Designing a minibinder against V-type ATP synthase subunit F

The target is subunit F of a V-type ATP synthase from Clostridia, or possibly one domain of it.

Target sequence: MAGQIAVVGPKDAVLAFRALGVTVAPAREPEAVSQAIFRLAKEGYAVIFVTEEEAEGAKEMIARFAAEPLPAIIPIPGASGANGFGMRAVRANVEKAVGVDILLEKKGEE

Starting binder, 63 residues: MSRKEKMIKAIKKLAIGIIWAIRNVKAKAKSPKFSKKERKILRTLAEDLEEILELLEEVIKAN

Predicted complex (target, then binder):
């Protein structure tokens, strides 16, 4: 995971990822986010996560890599937790692994 | 928020990201715009990401 996975976003949203072995590149402003993405791509990271609000400001930089096999540039929930569709995907994966819908979550968690 | 709660929250966010990464990488691995060598690299990455996701899901399930 070290040297292959990185995350870009505001410090308060991403710093905890360092404890998981993910390279953290703090950035908030669109230009700084774009520069971080470009640098990490050139350093050879396979996966670059970007907090979803910050990814919106860097759409043009992200699009530059869409035609390349790597890096995979992936929006993730930020500090705001702006949508719940990603948590539904995690829940569905856990349910598939267990074989039943054991993890009953309230609909409002979205 | 306790240190454990902050760590579990980060693990959940990482798991969400890895699920999306797997989907993106698998879609690329099926695309004819990439070479056979490139698609193999992408399939290997998807497998590595799936292993990471399994570990994260076990931590989430236990907490």
């Amino acid at each position: 995971m070290a040297g292959q996975i990185a995350v870009v976003g505001p410090k308060d949203a991403v710093l905890a990822f360092r404890a998981l072995g993910v390279t953290v590149a703090p950035a908030r402003e669109p230009e700084a986010v774009s520069q971080a993405i470009f640098r990490l791509a050139k350093e050879g990271y396979a996966v670059i996560f970007v907090t979803e609000e910050e990814a919106e400001g860097a759409k043009e930089m992200i699009a530059r890599f869409a035609a390349e096999p790597l890096p995979a540039i992936i929006p993730i929930p930020g500090a705001s937790g702006a949508n719940g569709f990603g948590m539904r995907a995690v829940r569905a994966n856990v349910e598939k692994a267990v074989g039943v819908d054991i993890l009953l979550e309230k609909k409002g968690e979205e | 928020m306790s240190r454990k709660e902050k760590m579990i929250k980060a693990i959940k966010k990482l798991a969400i990201g890895i699920i999306w990464a797997i989907r993106n990488v698998k879609a690329k691995a099926k695309s004819p715009k990439f070479s056979k060598k490139e698609r193999k690299i992408l399939r290997t990455l998807a497998e590595d990401l799936e292993e990471i996701l399994e570990l994260l899901e076990e931590v989430i399930k236990a907490n």

The site is largely hydrophobic. It includes the target's Phe17, Leu20, Val90 and Val94 on helices, Val47, Phe49 and Ile74 on strands, and a loop around Pro69. The binder meets it with two helices and the loop between them.

All structures and binding outcomes here come from computation rather than experiment. Each round mutates the template, meaning the best design so far.

1. What does F34L do in the binder's loop? Result: Predicted binding is reduced. Phe34 rests against target Ala67, Glu68 and Pro69, whereas leucine only grazes Pro69. The broad ring probably covers this loop better, and new contacts elsewhere do not compensate. Phe34 stays.

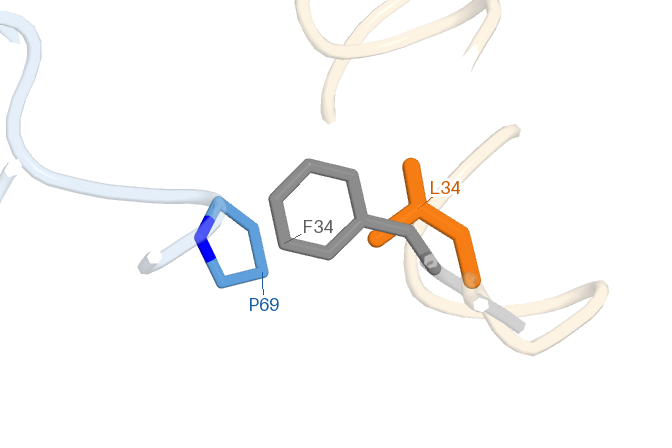
F34L beside target Pro69, with the old binder overlaid on the new pose, the old side chain gray, the new one orange and target residues blue. Each close-up shows one of several predicted models, with close polar atoms joined by dashes; a bond that most other predictions lack is treated as absent in the text.

2. How does I11T fare in the first helix? Result: Predicted binding is improved, and T11 replaces isoleucine in the template. Ile11 lies against target Leu20, which the smaller, more polar threonine hardly reaches. The contacts do not explain the gain.

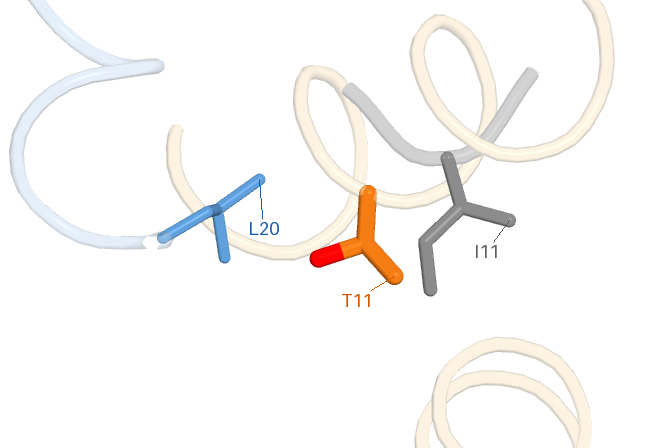
I11T next to target Leu20.

3. What follows from K13L/A21Y/K28R/D48E? Result: The variant is expected to be a much weaker binder and is dropped. It has no reliable pose. In the template, Lys13 and Lys28 hydrogen-bond to the target backbone, Ala21 fits against target Phe49 and Ile74, and Asp48 skims target Ala2. Tyrosine may crowd alanine's space, but the four effects cannot be separated.

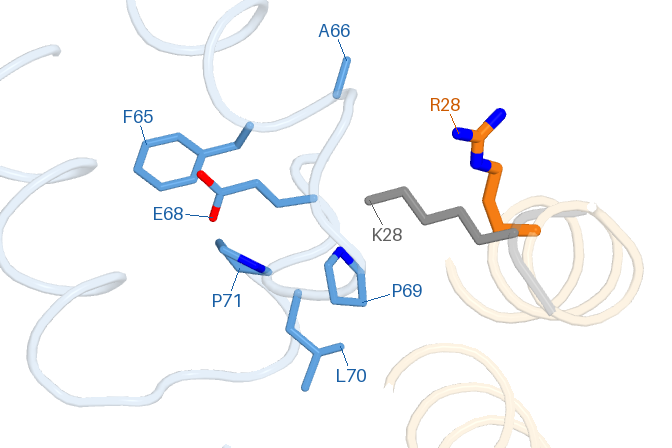
K28R overlaid on the earlier pose, near target Glu68, Pro69 and Pro71.

4. What about L14W/I18Y/E38I/L45D? Result: Predicted binding is greatly reduced, so the template stands. Binder Leu14 and Ile18 meet the hydrophobic patch around target Phe49, Glu38 meets target Pro69, and Leu45 covers target Ala46 and Val47. The variant cannot be placed with confidence. Bulky rings or a charge on this nonpolar surface could be responsible.

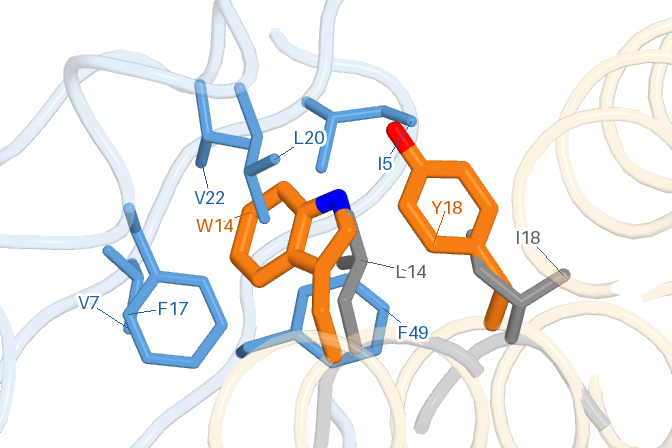
L14W/I18Y overlaid on the earlier pose, among target Phe17, Leu20, Val22 and Phe49.

5. What happens with E57Q in the second helix? Result: A much weaker binder is expected, and Glu57 is retained. Neither side chain touches the target steadily, and binder Ile19 gains contact with target Val94. The mutation removes a negative charge, but the contacts leave the loss unexplained.

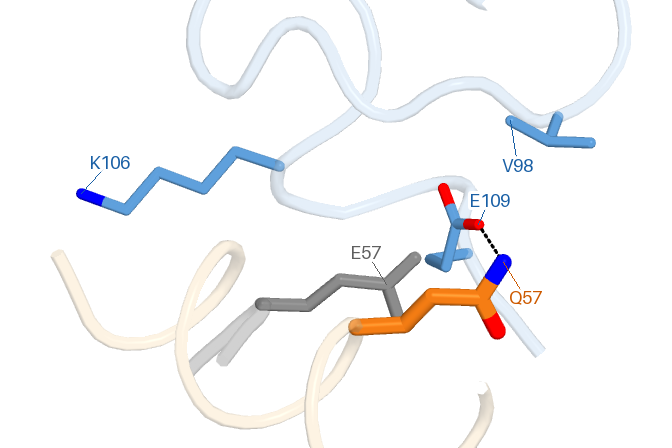
E57Q with target Val98, Lys106 and Glu109.

6. How does the charge reversal K28E turn out? Result: Predicted binding is sharply reduced, and the variant is set aside without a dependable pose. Lys28 leans on target Pro69 and hydrogen-bonds to the backbone of Glu68 and Pro69. Glutamate cannot donate hydrogen bonds to those carbonyl oxygens, a likely reason for the loss.

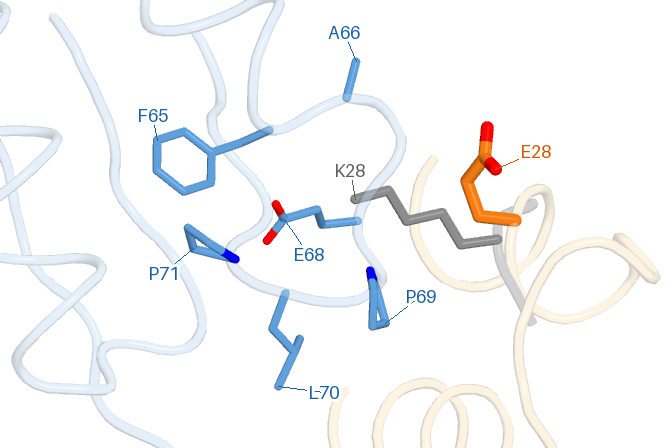
K28E overlaid on the earlier pose, beside target Glu68 and Pro69.

7. And K28Y at the same position? Result: This is also expected to be a far weaker binder, so Lys28 remains. No trustworthy pose emerges. Tyrosine has a donor group, but a hydroxyl on a rigid ring probably cannot bridge the target's Glu68 and Pro69 carbonyls as a flexible, positively charged side chain can.

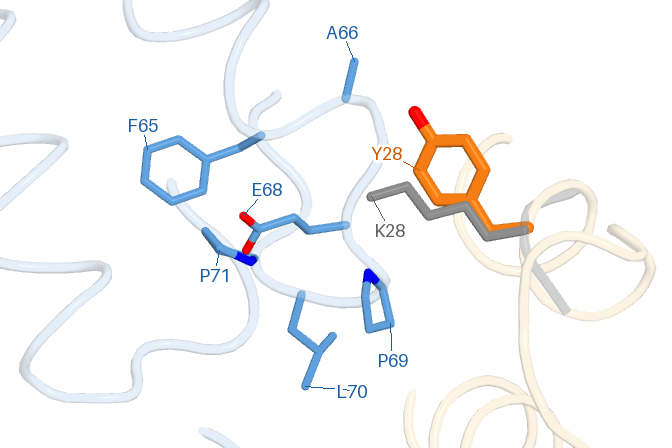
K28Y overlaid on the earlier pose, beside target Glu68 and Pro69.

8. What comes of A10I? Result: Predicted binding is essentially unchanged, and the template keeps alanine. Ala10 touches target Ala16, while isoleucine also reaches Phe17 and Leu20. The added hydrophobic contact brings no clear benefit.

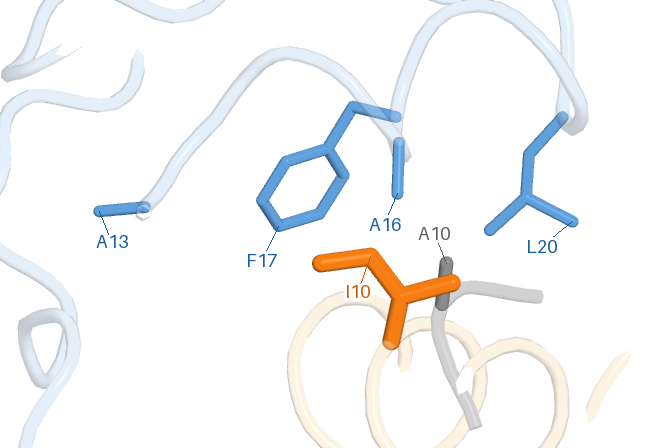
A10I among target Ala13, Ala16, Phe17 and Leu20.

9. How does L14V compare? Result: Predicted binding is greatly reduced, and Leu14 stays. Leucine spans target Phe17, Leu20, Val22 and Phe49, but valine keeps only Phe17 and Leu20. Although binder Ala10 picks up target Phe17, the shorter side chain probably leaves the pocket underfilled. Reach appears to matter as well as hydrophobicity.

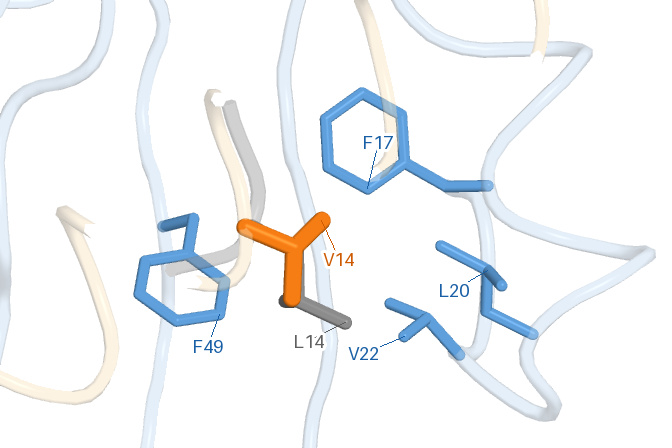
L14V with target Phe17, Leu20, Val22 and Phe49.

10. What is the effect of A10L/L42V/L45F/E57D? Result: The variant is expected to bind far more weakly and is discarded. Its placement is uncertain. In the template, Ala10 meets target Ala16, Leu42 meets target Pro69, Leu45 meets target Ala46 and Val47, and Glu57 has no steady partner. Reshaping three contacting side chains may spoil the fit, though no single mutation can be blamed.

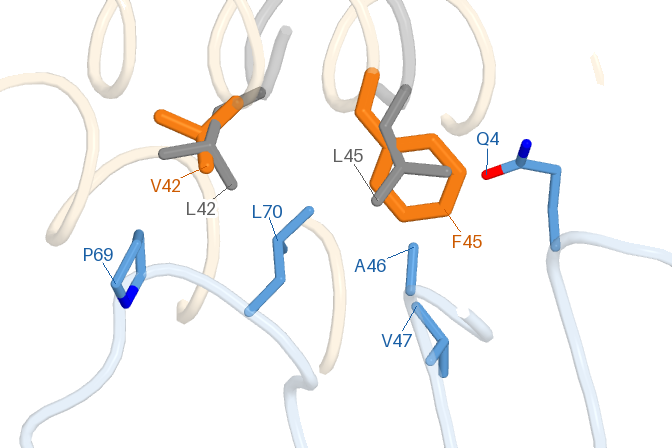
L42V/L45F near target Ala46, Val47, Pro69 and Leu70.

11. What does E38D do? Result: A stronger binder is expected, and Asp38 joins the template. Both acidic residues sit against target Pro69. The side chain becomes one carbon shorter with the same charge and partner, so the contacts offer no clear explanation.

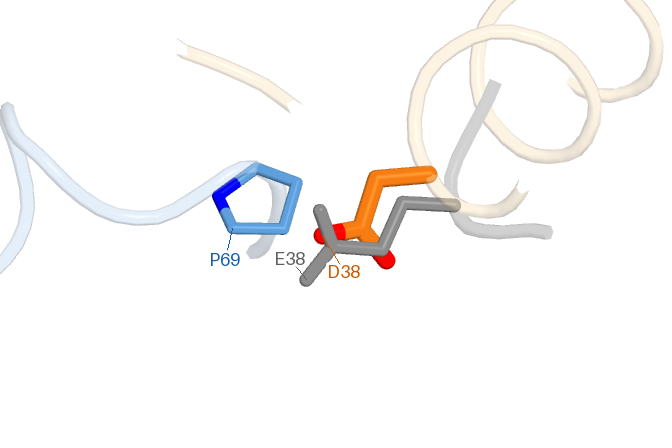
E38D beside target Pro69.

12. How does K9R fare? Result: Predicted binding is about the same, so Lys9 is kept. Lysine has no lasting target contact in this template, and arginine only brushes target Ala79. That fits a mild exchange of positive residues at the interface's edge.

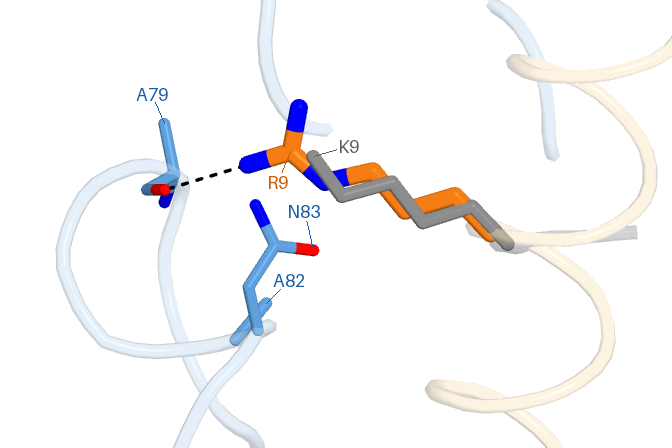
K9R near target Ala79, Ala82 and Asn83.

13. What happens with K13I/I16G/K26S/E57L? Result: Predicted binding is improved, and all four mutations are carried forward. Lys13 touches target Phe17 in the current template, while isoleucine adds Ile76 and Met87. Gly16 gives up isoleucine's contacts with target Gly86 and Val90, and position 26 stays clear of the target. Glu57, which by now rests on target Val94, becomes a leucine that only skims Val94 and Ile102. Binder Ala10 and Leu42 gain target Phe17 and Leu70, respectively. Better hydrophobic filling by Ile13 is plausible, but its contribution is not isolated.

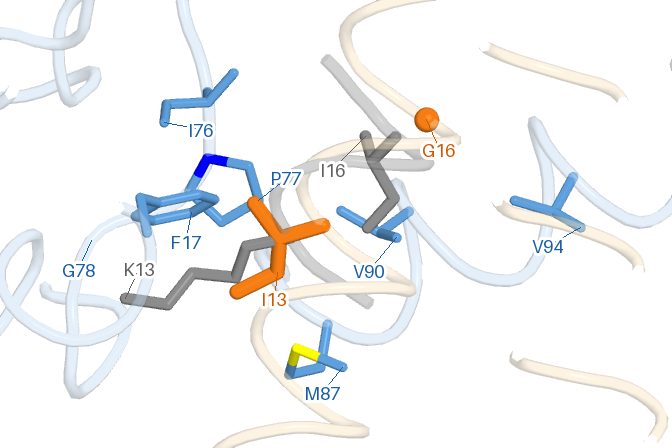
K13I/I16G with target Phe17, Ile76, Met87, Val90 and Val94.

14. What about K12I/G17L/N24S/I52M? Result: Predicted binding is strongly reduced, and the template stands. Ile12 reaches target Val94, Ser24 keeps target Ile74, and Met52 adds target Ile5. Leu17 presses on target Phe17, Phe49, Ile76 and Val90, where glycine makes little contact. However, the binder shifts, its Ile13 losing target Ile76 and its Leu14 losing target Phe49. Bulk at position 17 may lever the helix away, although the other mutations could contribute.

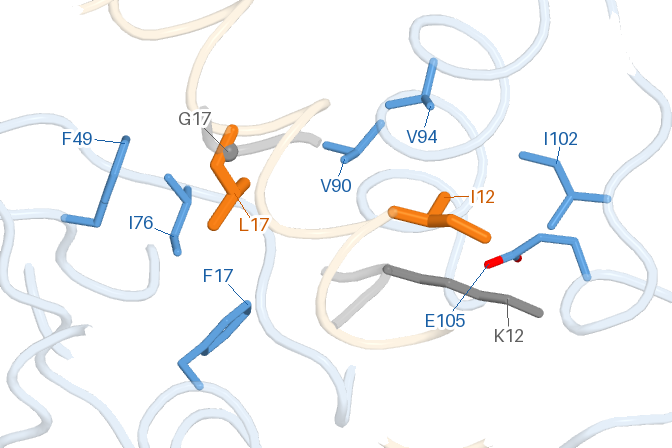
K12I/G17L among target Phe17, Phe49, Ile76, Val90 and Val94.

15. How does W20N turn out? Result: Predicted binding is roughly unchanged, and Trp20 remains. Both side chains only graze target Ile74 and Asn93, suggesting that the large ring contributes little here. Binder Lys9 and Lys12 gain target Asn83 and Met87, while binder Ala10 loses target Ala16 and Phe17.

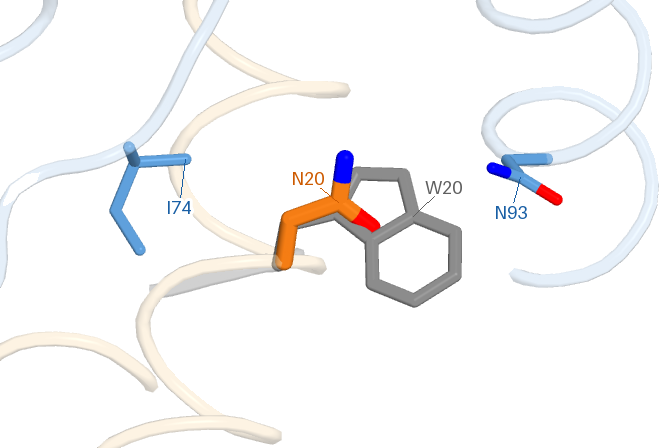
W20N near target Ile74 and Asn93.

16. What follows from L42N? Result: The variant is expected to bind about as well as the template and is not adopted. Leucine's packing against target Pro69 and Leu70 gives way to a hydrogen bond with the Pro69 backbone, while binder Ile41 takes up Leu70. These changes may offset each other.

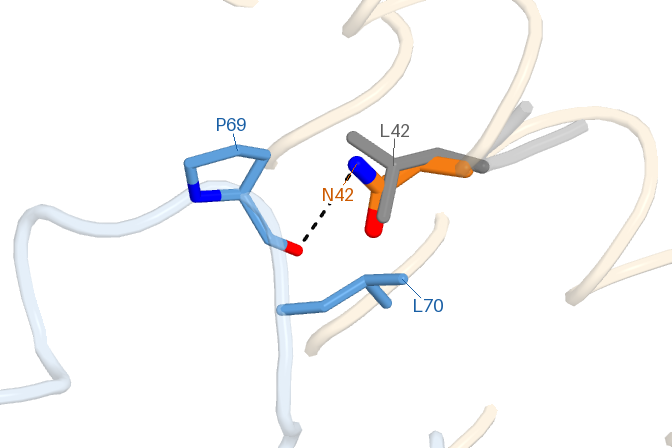
L42N beside target Pro69 and Leu70.

17. What is the effect of K6I/I19T/K28R/E50K? Result: Predicted binding holds about level, and none of the mutations is kept. Arg28 preserves the hydrogen bonds to the backbone of target Glu68 and Pro69, suggesting that arginine alone does not explain round 3. Thr19 loses target Val94, while positions 6 and 50 make little or no contact either way. Binder Ala21 and Leu45 gain target Phe49 and Val47.

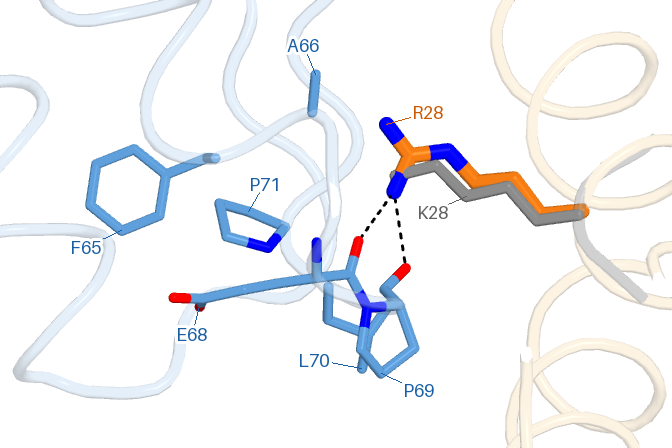
K28R near target Glu68 and Pro69, with the old binder overlaid on the new pose.

18. What comes of N24L? Result: Predicted binding is effectively unchanged, so Asn24 stays. Asparagine already lies against target Ile74, and leucine adds Ala72. As in round 8, a wider hydrophobic contact yields no evident advantage.

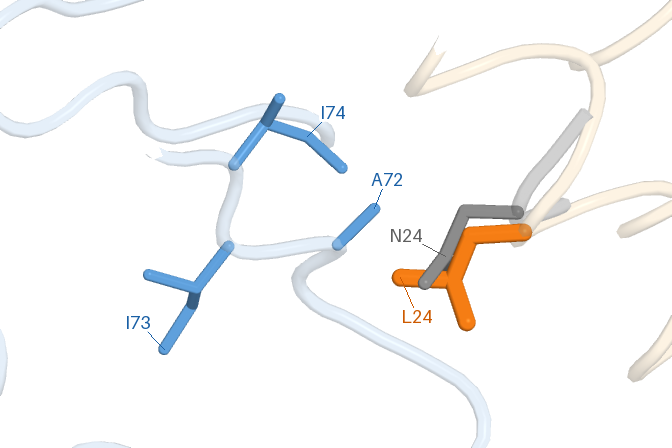
N24L with target Ala72, Ile73 and Ile74.

19. How does L57N compare? Result: A binder of similar strength is expected, and the template keeps Leu57. Leucine lightly touches target Val94 and Ile102, whereas asparagine has no steady partner and the pose shifts. Those light contacts appear dispensable.

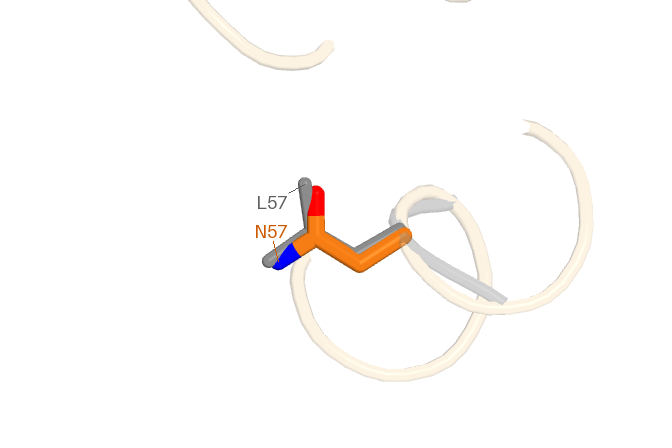
L57N, with the old binder overlaid on the new pose and no target residue close enough to show.

The best design is the template from round 13, carrying I11T/K13I/I16G/K26S/E38D/E57L. It is expected to be a much stronger binder than the starting design, and its interface is predicted with confidence.

Final sequence: MSRKEKMIKATKILAGGIIWAIRNVSAKAKSPKFSKKDRKILRTLAEDLEEILELLLEVIKAN

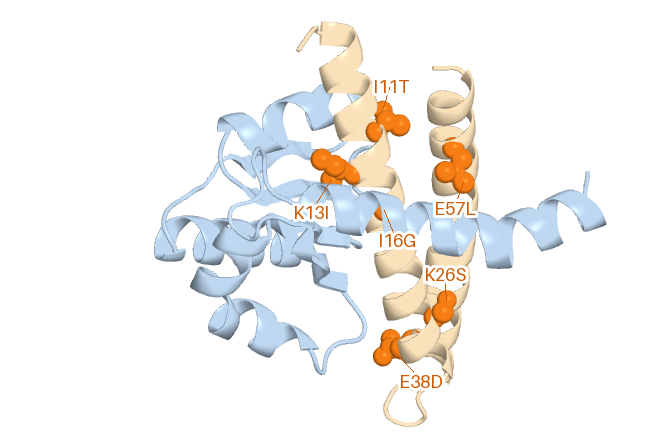
The final complex, with the target pale blue, the binder pale orange and side chains that differ from the start as orange spheres.

What does this target want from a binder? The predictions favor a closely fitted hydrophobic face on the first helix. Binder position 14 calls for leucine's reach into the pocket formed by target Phe17, Leu20, Val22 and Phe49. Binder Met7, Ile13 and Ile18 extend that face, while the small Gly17 and Ala21 probably let the helix lie close to the target's strands.

At the target's Pro69 loop, the predictions favor a flexible, positive hydrogen-bond donor at binder position 28, either lysine or apparently arginine, together with phenylalanine at 34. They also prefer aspartate to glutamate at 38 and, back on the first helix, threonine to isoleucine at 11, for reasons the contacts do not reveal. Binder positions 10, 20, 24 and 42 tolerate the single mutations tried without a predicted gain.

The predictions argue against shortening binder Leu14, replacing Phe34 with leucine, or putting glutamate or tyrosine at 28. Glutamine at 57 is also disfavored, without an evident cause. Bulky residues at 17 or 21 and replacements for Leu45 deserve caution, although that evidence comes only from combined mutations.